Target, the copper resistance protein NlpE N-terminal domain-containing protein from Dyadobacter (possibly one domain of it): MKFTRFLILMTLTFASVMATSSSPDPVTYVSASPCDAVARHYLDIPKDLDCEMIKWRLSLHKDPRNQSPTRFELTYTYGMTKPGTEGFMNGGFTKALKGQWSSTKSTAPSAGTDVYKLTPDSGKGSISFLKLDENVLHLLDLKGNLMIGNAGYSYTLNKQ

Starting design, a 63-residue minibinder: MDEEQFEKVRKRYKKEEKLYKEVSGGKLSEEEIKIILYSVLKNKYRAEDLDMSQDEFFRLLKK

The predicted pose of the binder on its target:
């Protein structure tokens, strides 16, 4: 009586309750870039603000049913660096953008290369990245050219 | 940096250099590619600490 009652109920209940949807984790890319005028335009960073570095954290979500792009979350911290550290004077300024993203094939500069396009919910202009491979994105300027960093900071986002 | 760690860096450099040349359609100069890849590798391998100048780094890559 007790074994049959508890084991059967527990097994059936366990199977039903344990049937959880498989939601993929987002793919996250990170970078430490310069604060060039194009990046400031994309991120609404004031022209007159002292800024040496932007730390980017981009998370890309997909629909688990068909793997199509859905949402993005971009968190960024910017400001003057604290010498001898990887951080910012006074912690920097942290902001976020959220919205939808898409993937299309580029016709230039290299045909067939994937371009990820971020479309913020705020209605600000889109931000595009060239996908070099599964592990590397590179920020594009408004003309679709690869943005060039400097010796300390790059516009290449690396998968976490 | 020991030789084994540097070989990992060299292999990644060669792979990404090829990718950037391909996707740019030859429009990036050799110097621009070096700037991109040096800063990418420096940021990616900070725990390995590329404690060397850019010129020293590229000199060692040629070995």
């Amino acid at each position: 009586m007790k074994f049959t009652r508890f084991l059967i109920l527990m097994t059936l209940t366990f199977a039903s309750v344990m049937a959880t949807s498989s939601s993929p984790d987002p793919v996250t890319y990170v970078s430490a870039s310069p604060c060039d005028a194009v990046a400031r335009h994309y991120l609404d960073i004031p022209k007159d603000l002292d800024c040496e570095m932007i730390k980017w954290r981009l998370s890309l979500h997909k629909d688990p049913r068909n793997q199509s792009p859905t949402r993005f979350e971009l968190t960024y911290t910017y400001g003057m660096t604290k010498p001898g550290t990887e951080g910012f004077m006074n912690g920097g300024f942290t902001k976020a953008l959220k919205g939808q993203w898409s993937s299309t094939k580029s016709t230039a500069p290299s045909a067939g290369t994937d371009v990820y396009k971020l479309t913020p919910d705020s209605g600000k202009g889109s931000i595009s990245f060239l996908k070099l491979d599964e592990n590397v994105l590179h920020l594009l300027d408004l003309k679709g050219n690869l943005m060039i960093g400097n010796a300390g900071y790059s516009y290449t986002l690396n998968k976490q | 940096m020991d030789e084994e760690q540097f070989e990992k860096v060299r292999k990644r450099y060669k792979k990404e250099e090829k990718l950037y040349k391909e996707v740019s359609g030859g429009k990036l100069s050799e110097e621009e590619i070096k700037i991109i890849l040096y800063s990418v590798l420096k940021n990616k391998y900070r725990a390995e600490d590329l404690d060397m100048s850019q010129d020293e780094f590229f000199r060692l890559l040629k070995k």

The site combines target strands, carrying L130, L132, D133, V136, H138, T156 and N158, with loops that include L146 and the stretch from I148 to S154. Binder helix 1 meets mainly the strands through R12, L19, Y20 and V23, while helix 2 spans loop and strand residues with I35, I36, Y38, S39 and V40. All structures and effects on binding here are computed predictions, not measurements.

## Step 1: Y20→F

Carrying Y20→F, the binder is predicted to attach less firmly than the starting design. In helix 1, Y20 rests against target L132, H138 and L146 and hydrogen-bonds to H138 and T156. Phenylalanine keeps the ring but lacks the hydroxyl, which suggests that polar tip matters. The variant cannot be placed reliably on the target, and the change is dropped.

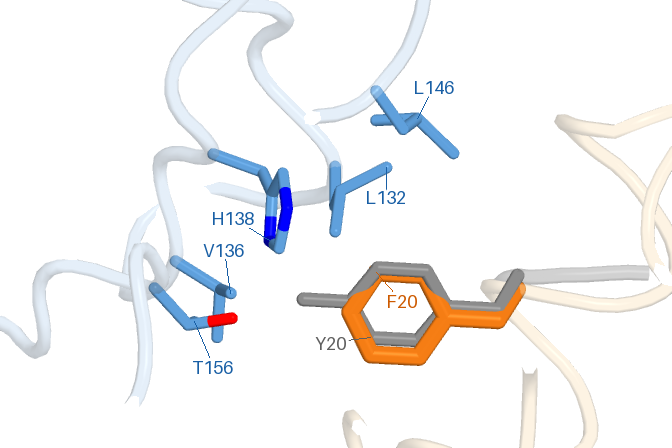
Y20→F, with the old side chain gray, the new one orange, and target L132, V136, H138, L146 and T156 blue. In every panel, a dashed line is a polar contact in that particular model; some don't hold up in repeat predictions, and the text doesn't count them.

## Step 2: E22→K

The E22→K variant is expected to bind about as tightly as the starting design. Either side chain at this helix 1 position only grazes target S110, which may be why reversing the charge matters little. Binder R46 loses its salt bridge to target E86 at no evident cost. E22 stays.

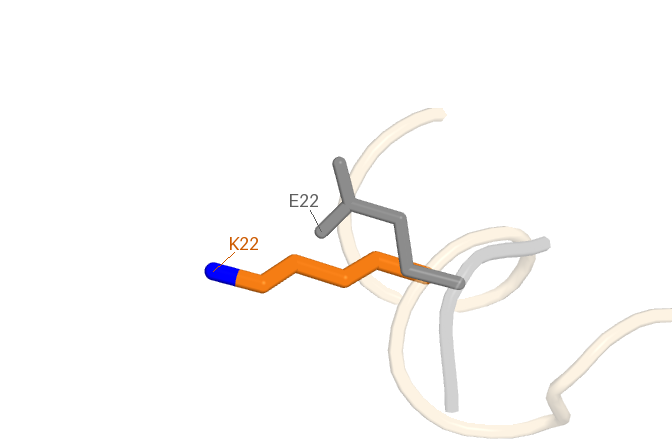
E22→K, with no target residue near enough to show.

## Step 3: E32→G

The prediction for E32→G is impaired binding. E32, in helix 2, only brushes target I148, and the variant has no dependable modelled placement, so contacts do not explain the result. Glycine's flexibility may destabilize the helix. The starting design stands.

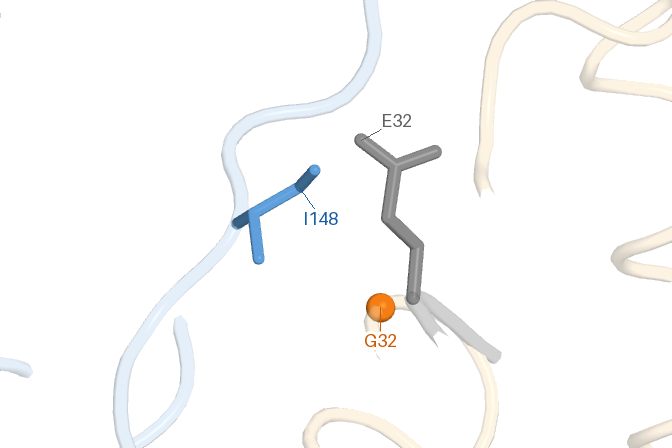
E32→G beside target I148.

## Step 4: Y20→K

After Y20→K, the binder shows a computed loss in affinity relative to the starting design. Where it would sit is uncertain. A flexible, charged lysine is probably a poor substitute for a ring lying against target L132, H138 and L146, and Y20 is retained.

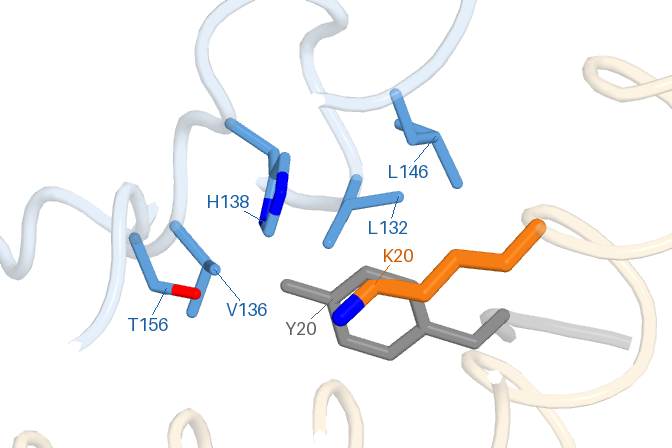
Y20→K among target L132, H138, L146 and T156.

## Step 5: Y20→Q

Following Y20→Q, the target is predicted to be bound less well than by the starting design. Again no trustworthy arrangement emerges. Glutamine can form hydrogen bonds, so polarity without tyrosine's ring and reach appears insufficient. The change is discarded.

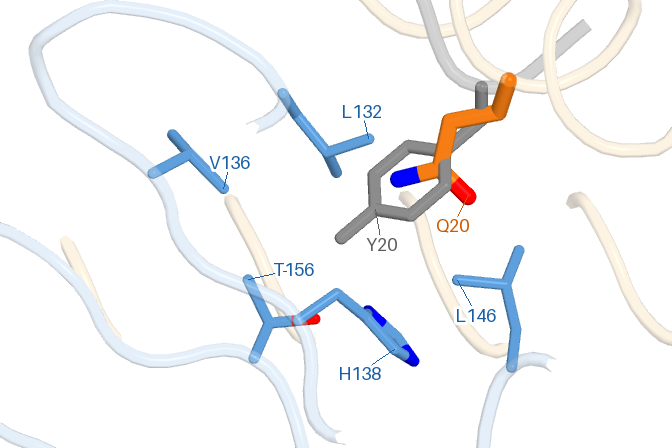
Y20→Q among target L132, H138, L146 and T156.

## Step 6: E16→Y

With E16→Y, the binder is modelled as attaching far more firmly than the starting design. The helix 1 glutamate hardly reaches target V136, whereas tyrosine lies against V136 and D133 and hydrogen-bonds to D133. The likely benefit is that a ring covers nonpolar surface while a hydrogen-bond donor replaces a negative charge near an aspartate.

The gain comes even though binder Y20 loses its hydrogen bond to target T156 and binder L28 leaves target L146. This becomes the best design so far.

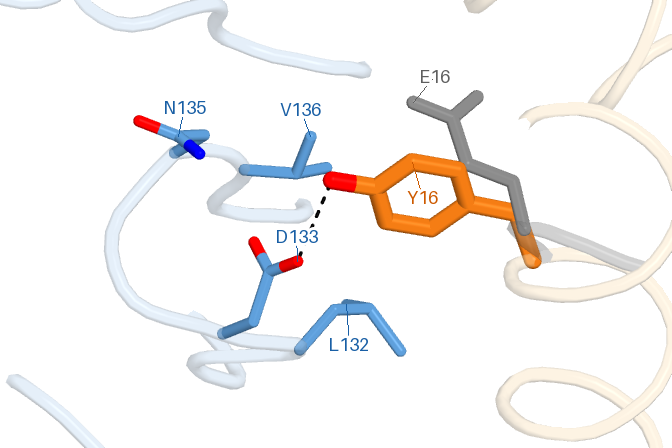
E16→Y with target L132, D133, N135 and V136.

## Step 7: F6→K

Added to that design, F6→K is expected to leave binding about as tight. Neither residue at this helix 1 position keeps contact with the target. The hydrogen bond from binder R12 to target N158 disappears without apparent penalty. F6 stays.

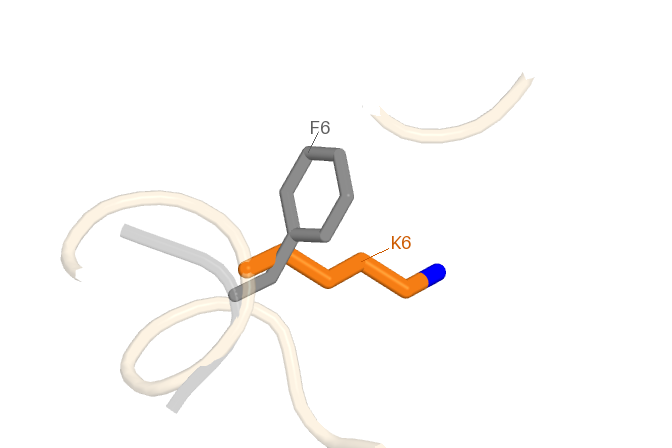
F6→K, with no target residue close enough to draw.

## Step 8: K44→R

The computed result for K44→R is essentially unaltered binding. In helix 2, lysine has no lasting target contact, and arginine merely skims target N135, N158 and K159, while binder R12 loses its bond to N158. Such glancing contacts seem to add little, and the change is not kept.

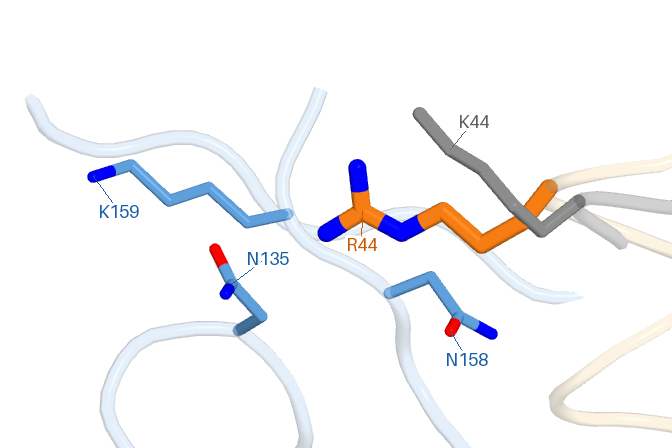
K44→R near target N135, N158 and K159.

## Step 9: I36→Y

After I36→Y, predicted affinity falls below that of the best design so far. I36 in helix 2 sits against target H138 and I148, and tyrosine extends this to L146. Binder Y20 regains its bond to target T156, and binder V40 meets target V136.

However, binder R12, V23 and I35 lose their contacts with target N158, L132 and I148, respectively. The larger ring may shift how the helices seat, costing more than it adds. I36 stays.

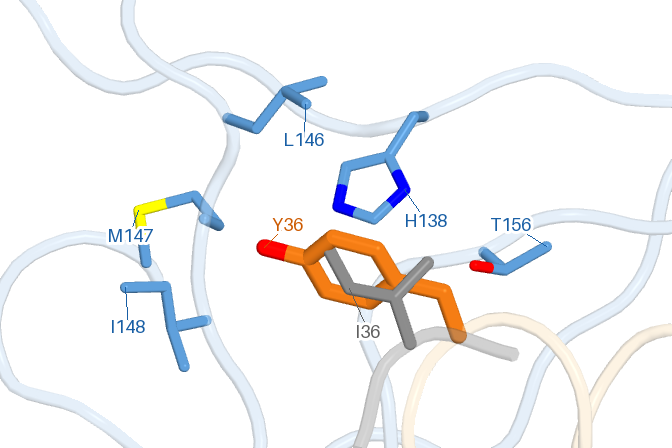
I36→Y with target H138, L146, M147, I148 and T156.

## Step 10: Y20→F alongside Y16

Following Y20→F, now with Y16 present, the target is predicted to be bound far less well than by the best design so far. Phenylalanine still touches target L132 and L146, but its packing and hydrogen bonding with H138 are gone. Binder L28 returns to target L146 without making up the difference. Since only the hydroxyl is removed, its link to H138 is the likely explanation. Y20 is retained.

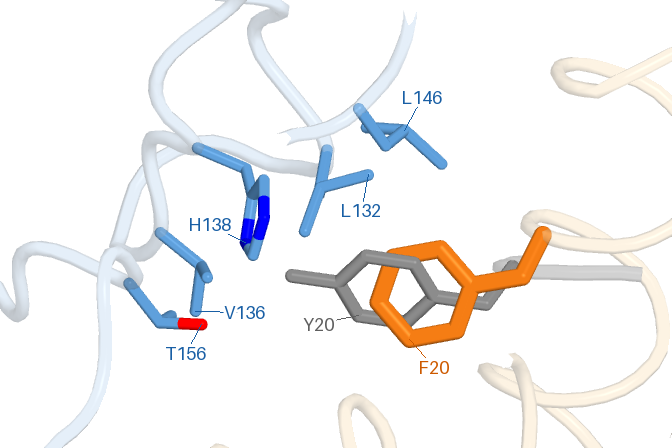
Y20→F with target L132, V136, H138, L146 and T156.

## Step 11: V40→S

Carrying V40→S, the binder is expected to attach much more firmly than the best design so far. Serine preserves this helix 2 position's contact with target T156 and adds a hydrogen bond to N158. A small hydroxyl side chain plausibly suits those polar neighbors better than branched, nonpolar valine.

The interface also adjusts elsewhere, which may contribute. Binder Y20 recovers its bond to target T156 but leaves L146, binder V23 and L28 pick up target T113 and L146, and binder I35 releases target I148 and G149. S40 is carried forward with Y16.

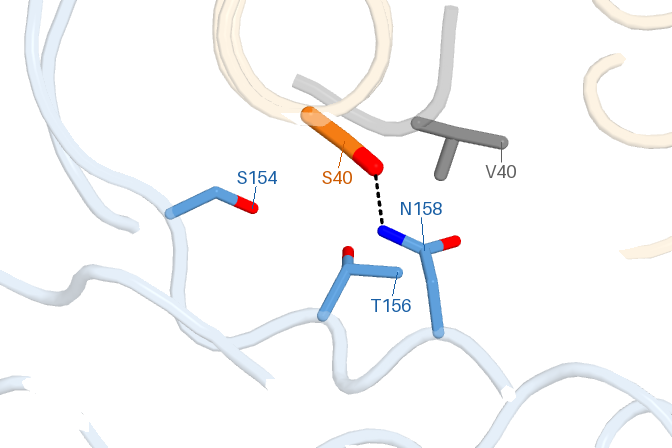
V40→S beside target S154, T156 and N158.

## Step 12: V23→S

The V23→S variant is predicted to bind about as tightly as the best design so far. Valine in helix 1 touches target T113 and L130. Serine keeps only L130, while binder Y20 regains target L146. A hydrophobic side chain seems optional here, but with nothing gained, V23 stays.

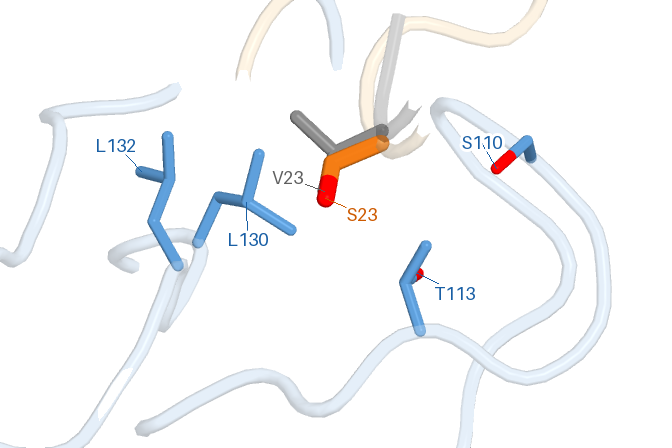
V23→S with target S110, T113, L130 and L132.

## Step 13: F6→K alongside Y16 and S40

Modelling F6→K on this background gives impaired binding. Position 6 still makes no persistent target contact, so any effect is presumably indirect, perhaps through the binder's own packing. Binder S40 loses its bond to target N158, and binder V23 and S39 lose target T113 and A151, although binder N43 gains a hydrogen bond to the backbone of target A32. A change that was neutral earlier need not remain so, and F6 is kept.

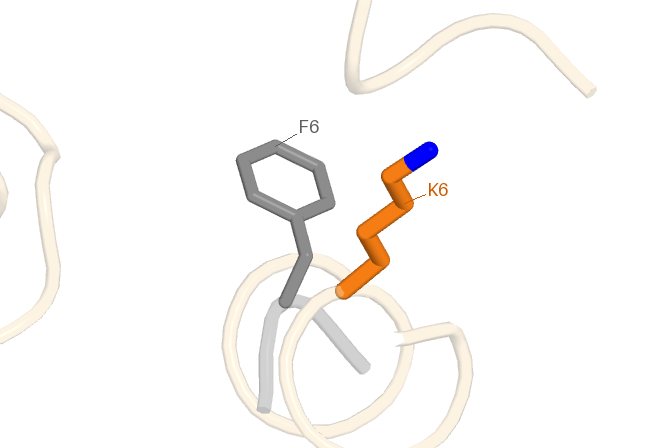
F6→K, with no target residue within drawing range.

## Step 14: Y20→L

After Y20→L, the binder shows a predicted loss in affinity against the best design so far. Leucine holds on to target L132 but gives up H138 and the hydrogen bond to T156. Binder S39 also loses target Y153, and binder S40 its bond to target N158, while binder N43 bonds to the target A32 backbone. Hydrophobic bulk alone apparently cannot replace tyrosine, which stays.

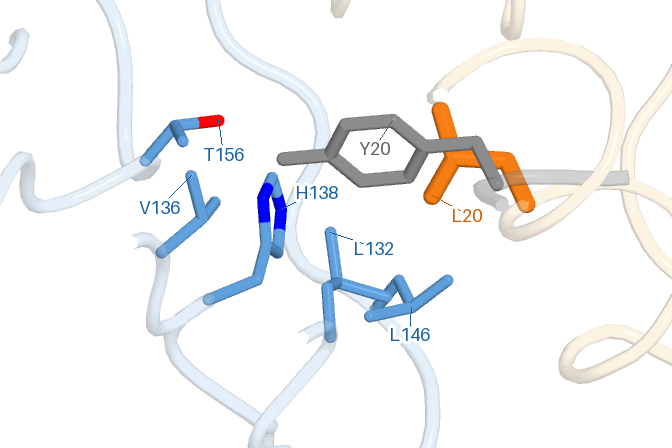
Y20→L among target L132, H138, L146 and T156.

## Step 15: S40→E

Following S40→E, the target is expected to be held less well than by the best design so far. Glutamate still contacts target T156 and hydrogen-bonds to N158, so its direct contacts do not explain the drop. Its length or charge may disturb the fit: binder V23 and S39 lose target T113 and A151, though binder Y20 regains target L146. S40 stays.

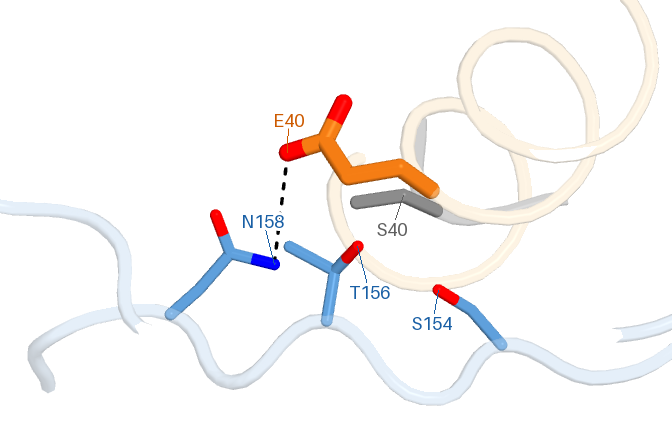
S40→E beside target S154, T156 and N158.

## Step 16: S39→A

With S39→A, the binder is predicted to attach about as firmly as the best design so far. The helix 2 serine hydrogen-bonds to the backbone of target N150 and touches A151 and Y153, whereas alanine lies against Y153 and S154. New backbone hydrogen bonds from binder E22 to target S110 and from binder I36 to target S154 may compensate. The change is not adopted.

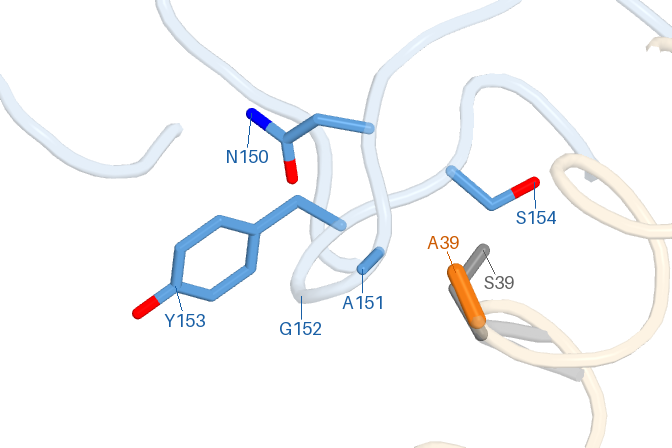
S39→A with target N150, A151, G152, Y153 and S154.

## What this target wants

The best design overall carries E16→Y/V40→S and is predicted to bind far better than the start, with a confidently modelled interface.

Final sequence: MDEEQFEKVRKRYKKYEKLYKEVSGGKLSEEEIKIILYSSLKNKYRAEDLDMSQDEFFRLLKK

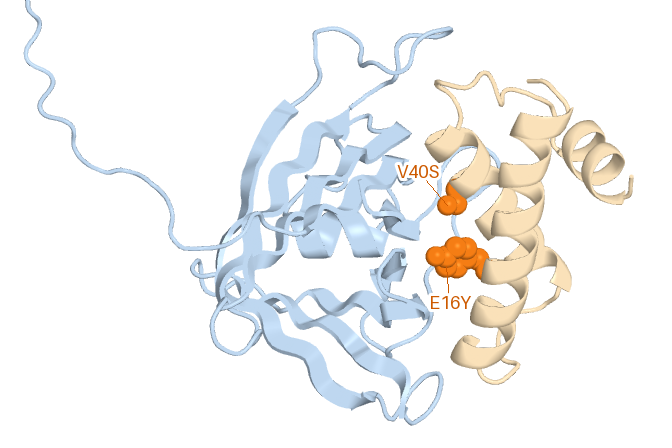
The final complex, with the target pale blue, the binder pale orange and the E16→Y/V40→S side chains as orange spheres.

The predictions favor tyrosines at binder positions 16 and 20, each combining ring packing with hydrogen bonding: Y16 at target D133 and V136, and Y20 at target L132, H138 and T156. On helix 2, they favor a small polar serine at 40, facing target T156 and N158, and isoleucine over tyrosine at 36, against target H138 and I148.

Binder positions 22, 23, 39 and 44 tolerate the substitutions tried, without predicted gain. The models argue against phenylalanine, leucine, lysine or glutamine at 20, glutamate at 40, glycine at 32 and, once S40 is present, lysine at 6, even though that position lies outside the interface.